Substitutions in a minibinder against a DUF2922 protein

The target is a DUF2922 domain-containing protein from Phascolarctobacterium.

Target sequence: MEKVLQLVFKKADGKQKVLNVTDPRENVTAEEARTAMQSIVDSGVFNADGNALAEVVEARVRTTEVNVLK

Starting binder: SDNDPTTLWGAFVQDVEETVAFYLENDPGNPKGYRRMVRKLDFFLKLANKSIAAGIWRDPKYDRRKARRLKRMIEKAKKLPQ

Predicted complex (target, then binder):
């Protein structure tokens, strides 16, 4: 079973940007994630094209399980 | 994997590389262009040193190792001509 923490942001132009964290810590809370994501937005990073991250949308954990059929 | 720009740390690395490339392509040796590059890299360095993302996301050793790599890239870039 593989887990990826997806950090979903909205850019100034309204488009979404997703940043992934592979093998995330098991006990990441929504509050911790949103606080850290807001700090990333406030820092003004990821704006090389002038289209900065404008807001936090959500943090979510995507779980993938593969069952081989016999 | 960790160098993939769809990951948090890979995206930081890519953005640092793009910031440096922009300066080298458009403003090499121009003091105003250099200062713009440095200001942006300083935001990345602040994240690398004290980022809430470090130690929150995966584990403290991993996140600190990635932050140190980013810091070294930024320090090297600041040695470019202005």

Every complex described here is a computed model, and every outcome is a prediction drawn from such models rather than a measurement.

Q: What happens when A becomes I at position 11, in the binder's first helix?

A: The variant ranks worse, so the starting design remains the incumbent, the best so far and the basis for the next step. A11 rests against target F46, whereas the isoleucine variant cannot be placed reliably. A larger, branched side chain may not fit beside that ring.

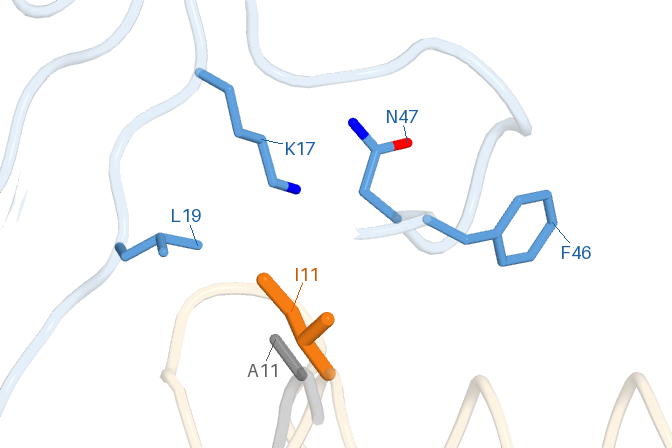
A to I at position 11, with the old side chain gray, the new one orange, and target K17, L19, F46 and N47 blue. Here and below, any dashes link polar atoms that lie close in one sampled model; the description keeps to bonds found in a majority of the models.

Q: One turn along, what does D to A at position 15 do?

A: Predicted affinity is about the same, and the incumbent stays. Aspartate touches target F46 and hydrogen-bonds to its backbone. Alanine makes no lasting contact, although binder A11 now reaches target L19. The hydrogen bond appears dispensable or easily offset.

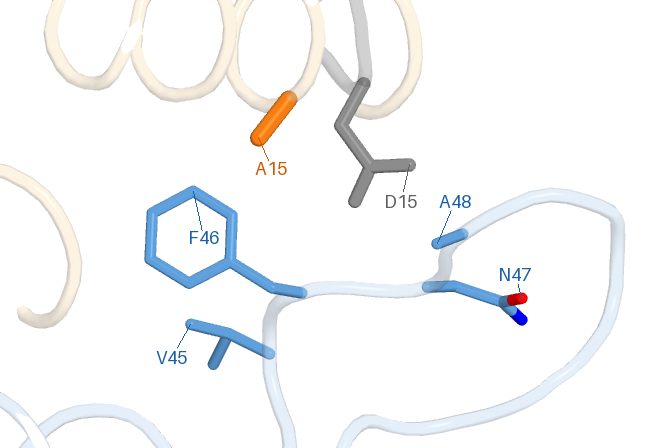
D to A at position 15, beside target V45, F46, N47 and A48.

Q: How does T to D at position 6, in the binder's opening loop, fare?

A: The ranking hardly moves, and threonine stays. Aspartate preserves the backbone hydrogen bonding with target N20 and adds a salt bridge to target K17, while binder D15 picks up target N47. The new charge pair may only repay the cost of shedding water.

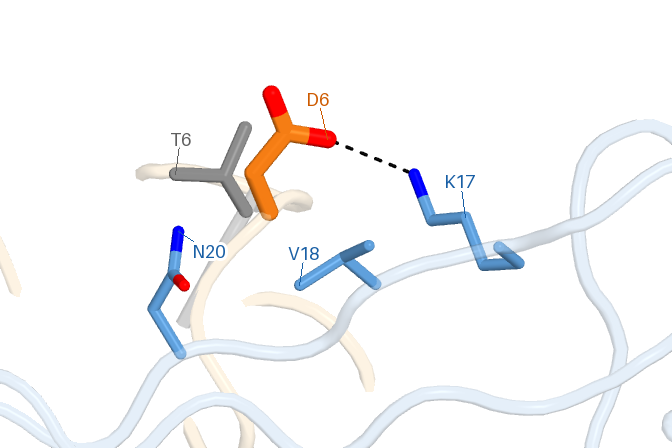
T to D at position 6, with target K17, V18 and N20.

Q: What about L to S at position 8, in the first helix?

A: The predicted effect is negative, so leucine is kept. L8 pairs its backbone with that of target N20 and lies against target V21. With serine, no dependable binding arrangement emerges. Serine has the same backbone groups, which suggests that the missing nonpolar side chain matters.

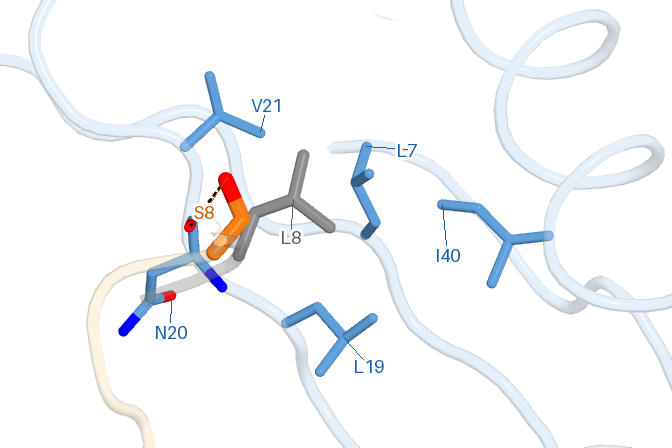
L to S at position 8, among target L7, L19, N20, V21 and I40.

Q: In the second helix, what follows from F to R at position 43?

A: Predicted affinity is far higher, and this variant becomes the incumbent. Phenylalanine only grazes target S43 and V45. Arginine settles against target S43, and binder F12 gains contact with target I40. Removing a bulky, poorly engaged ring may let the helices seat better.

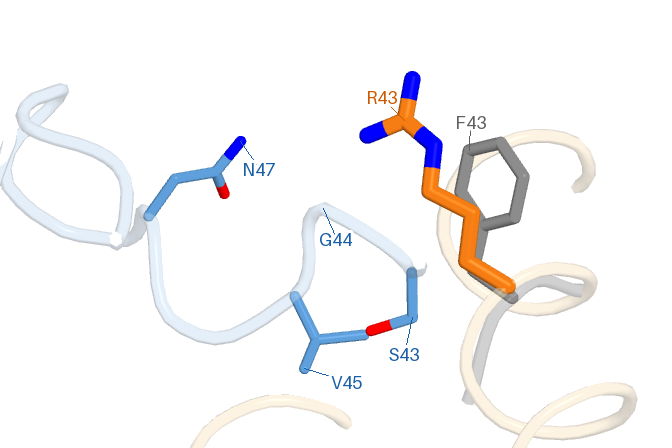
F to R at position 43, facing target S43, G44, V45 and N47.

Q: And R to P at position 43?

A: The modelled interaction gets stronger, and proline is carried forward. Contact shifts from target S43 to G44 and V45, and binder F44 meets target F46. Binder D15 and K40 lose hydrogen bonds to target F46 and N47 respectively, and binder L47 leaves target S39. Proline often disrupts helices, but here its compact fit seems to outweigh the costs.

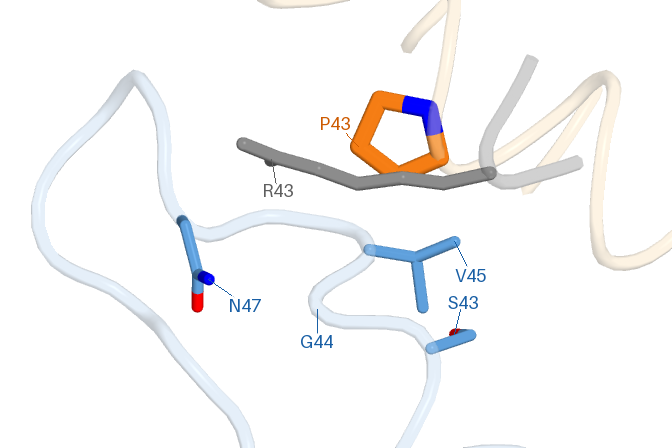
R to P at position 43, facing target S43, G44, V45 and N47.

Q: Back in the opening loop, what comes of T to M at position 6?

A: It ranks far worse and is dropped. The backbone bond to target N20 survives, while binder I52 loses contact with target I40. That distant change does not readily explain so large a fall.

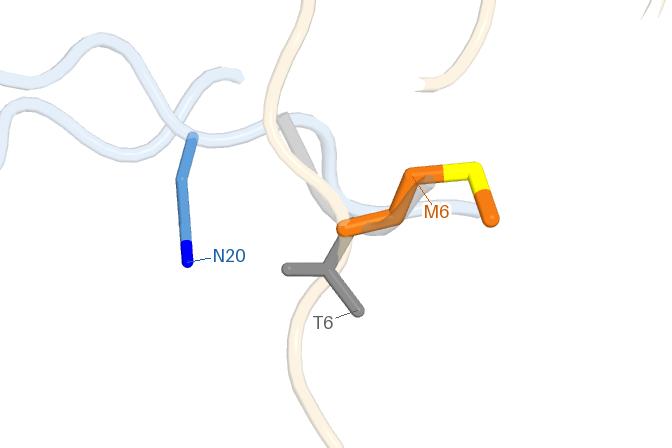
T to M at position 6, next to target N20.

Q: Next door, how does P to W at position 5 compare?

A: Predicted affinity is much lower, so proline stays. P5 merely brushes target L19, yet the tryptophan variant has no trustworthy placement. Proline may hold the loop in shape, or the large ring may lack room.

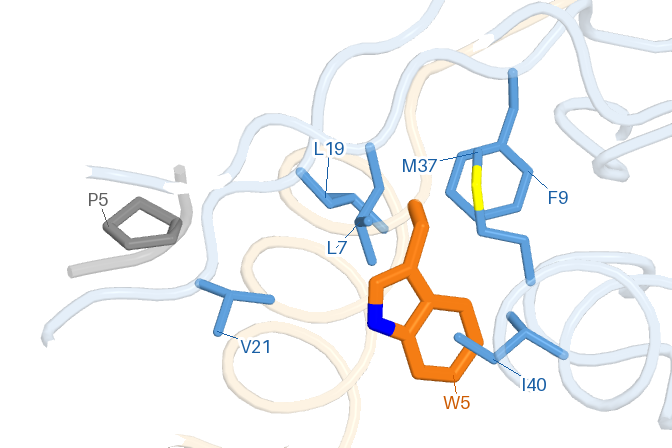
P to W at position 5, with the variant laid onto the earlier design's pose near target L7, F9, L19, V21, M37 and I40.

Q: What does K to Y at position 40, in the second helix, bring?

A: The predicted effect is positive, giving a new incumbent. Lysine lies against target A48, while tyrosine covers both N47 and A48. Its broad ring plausibly offers this target loop more surface than a flexible chain does.

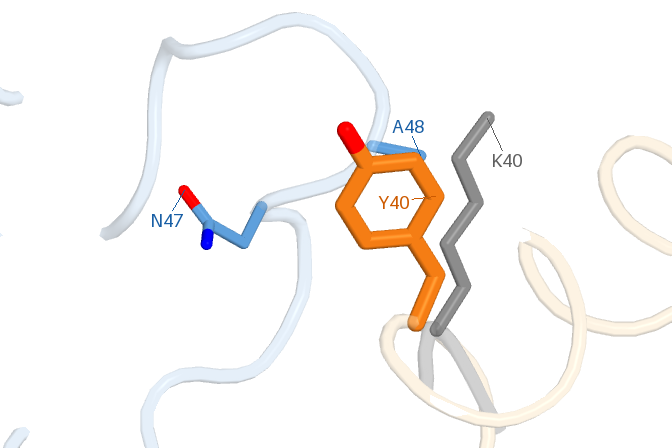
K to Y at position 40, alongside target N47 and A48.

Q: Farther along that helix, what of S to L at position 51?

A: It ranks about level and is not adopted. Serine has no consistent partner, whereas leucine reaches target A36 and I40. Binder T6 and L47 also gain contacts, but binder L8, F12 and P43 lose theirs with target L19, I40 and V45 respectively. The gains and losses may cancel.

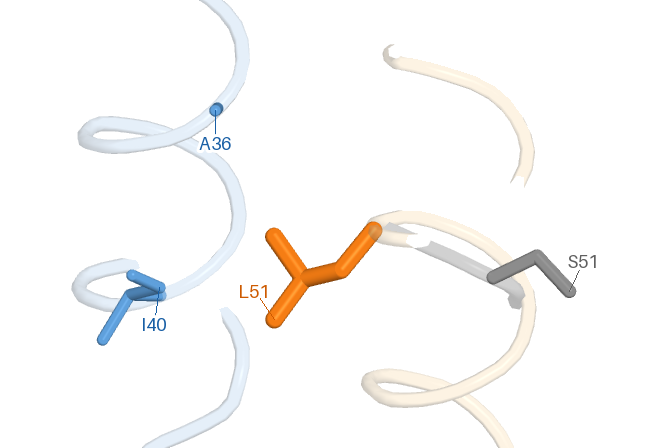
S to L at position 51, opposite target A36 and I40.

Q: With binder Y40 in place, what is the effect of P to R at position 43?

A: The modelled interaction gets weaker, and proline remains. Arginine touches target G44 and hydrogen-bonds to its backbone, and binder D15 and Y40 gain bonds to the same loop. However, packing is lost between position 43 and target V45, binder F44 and target F46, binder Y40 and target A48, and binder L8 and target L19. Close nonpolar fit again seems worth more here than added hydrogen bonds.

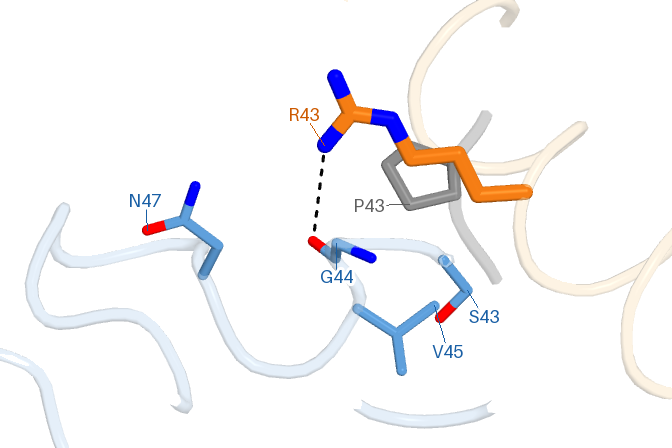
P to R at position 43, with target S43, G44, V45 and N47.

Q: How does the first helix take L to Y at position 8?

A: Predicted affinity is lower, and leucine is retained. Tyrosine keeps leucine's contacts with target L19, N20 and I40 and adds target L7, but binder F12 and I52 both leave target I40. Since serine also ranks worse, the site may prefer a medium-sized nonpolar side chain.

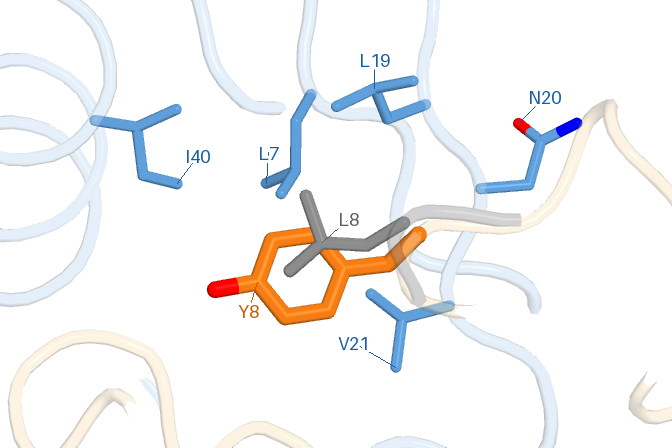
L to Y at position 8, among target L7, L19, N20, V21 and I40.

Q: Where does R to W at position 36, in the second helix, land?

A: The predicted effect is strongly negative, and the incumbent stands. Neither residue holds a contact with the target, so the interface offers no explanation. The lost charge or added ring might affect the binder's own fold.

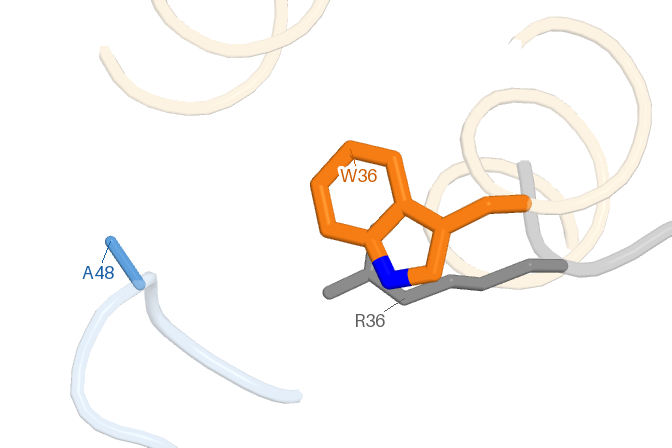
R to W at position 36, shown with target A48.

Q: In the loop after the second helix, what does I to W at position 56 do?

A: The substitution ranks worse and is set aside. Isoleucine nestles against target L5, V21 and V28, pairing its backbone with that of target R25. Tryptophan still bonds to R25 but lies against target A36 and I40, and binder I52 loses I40. The ring is probably too large for isoleucine's niche.

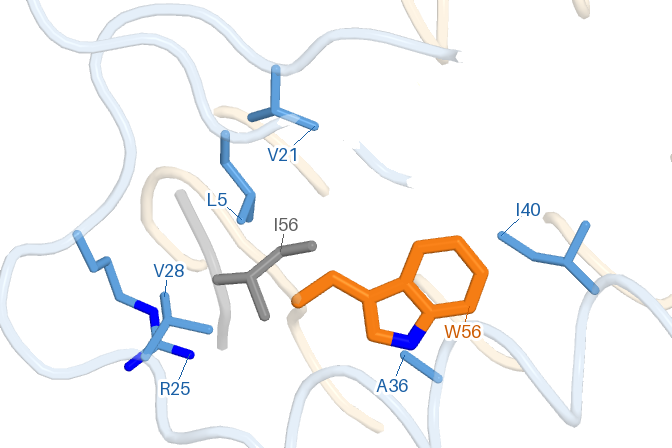
I to W at position 56, with target L5, V21, R25, V28, A36 and I40.

Q: In the same loop, what about G to D at position 55?

A: It ranks better and becomes the incumbent. Glycine's backbone hydrogen bond to target R25 disappears, aspartate only skims target A36, and binder F12 and I52 lose target I40. These contacts do not account for the gain. One possibility is that replacing flexible glycine steadies the loop.

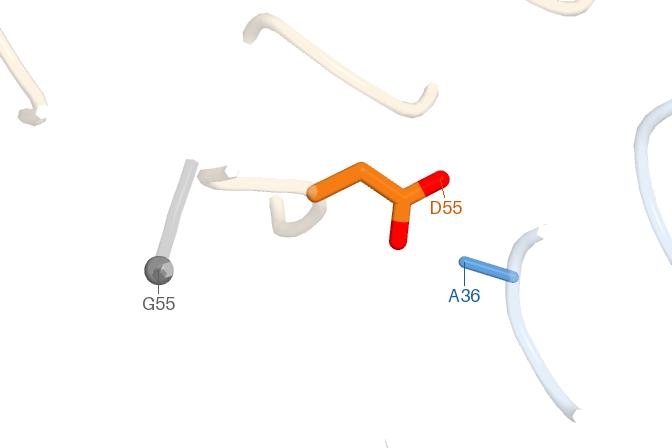
G to D at position 55 near target A36, with the old binder laid onto the new pose.

Q: Returning to the second helix, how does Y to N at position 40 fare?

A: The modelled interaction weakens, so tyrosine stays. Asparagine keeps target A48 but loses N47, and binder D15 now sits near the similarly charged target D49. Reduced coverage fits the lysine result too, and repulsion may add to the cost.

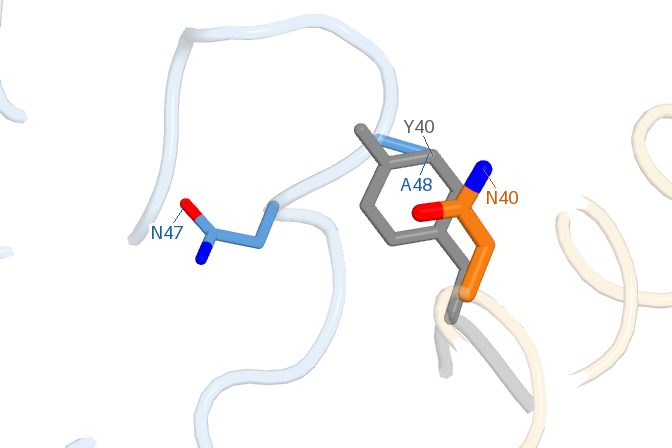
Y to N at position 40, alongside target N47 and A48.

The best design overall carries Y40, P43 and D55, ranks far better than the start, and has a confidently predicted interface.

Final binder: SDNDPTTLWGAFVQDVEETVAFYLENDPGNPKGYRRMVRYLDPFLKLANKSIAADIWRDPKYDRRKARRLKRMIEKAKKLPQ

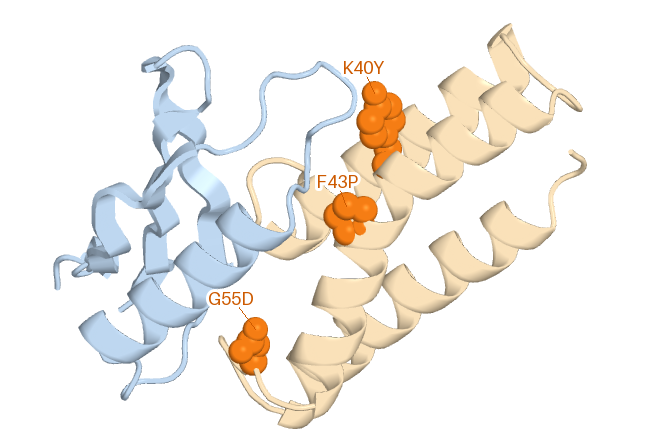
The whole final complex, with the target pale blue, the binder pale orange and the side chains that differ from the start as orange spheres.

The predictions favor a binder that combines backbone hydrogen bonds with well-sized nonpolar side chains. Binder T6 and L8 pair with the backbone of target N20, and L8 lies against target L7, L19 and V21. Binder I56 and W57 bond to target R25, W57 covers target L5, L7, V21, A33 and A36, and positively charged binder R58 engages target T22 and D23. The roles of W57 and R58 rest on the modelled structure alone, since neither is varied.

Around target F46, the models place binder A11, F12, D15 and F44, with binder L47 and K50 against the adjoining target helix. They favor small alanine at binder position 11, an aromatic ring at 40, compact proline at 43 and aspartate over glycine at 55. They disfavor serine or tyrosine at 8, isoleucine at 11, methionine at 6, tryptophan at 5, 36 or 56, and giving up close packing on target V45 and F46 in exchange for hydrogen bonds.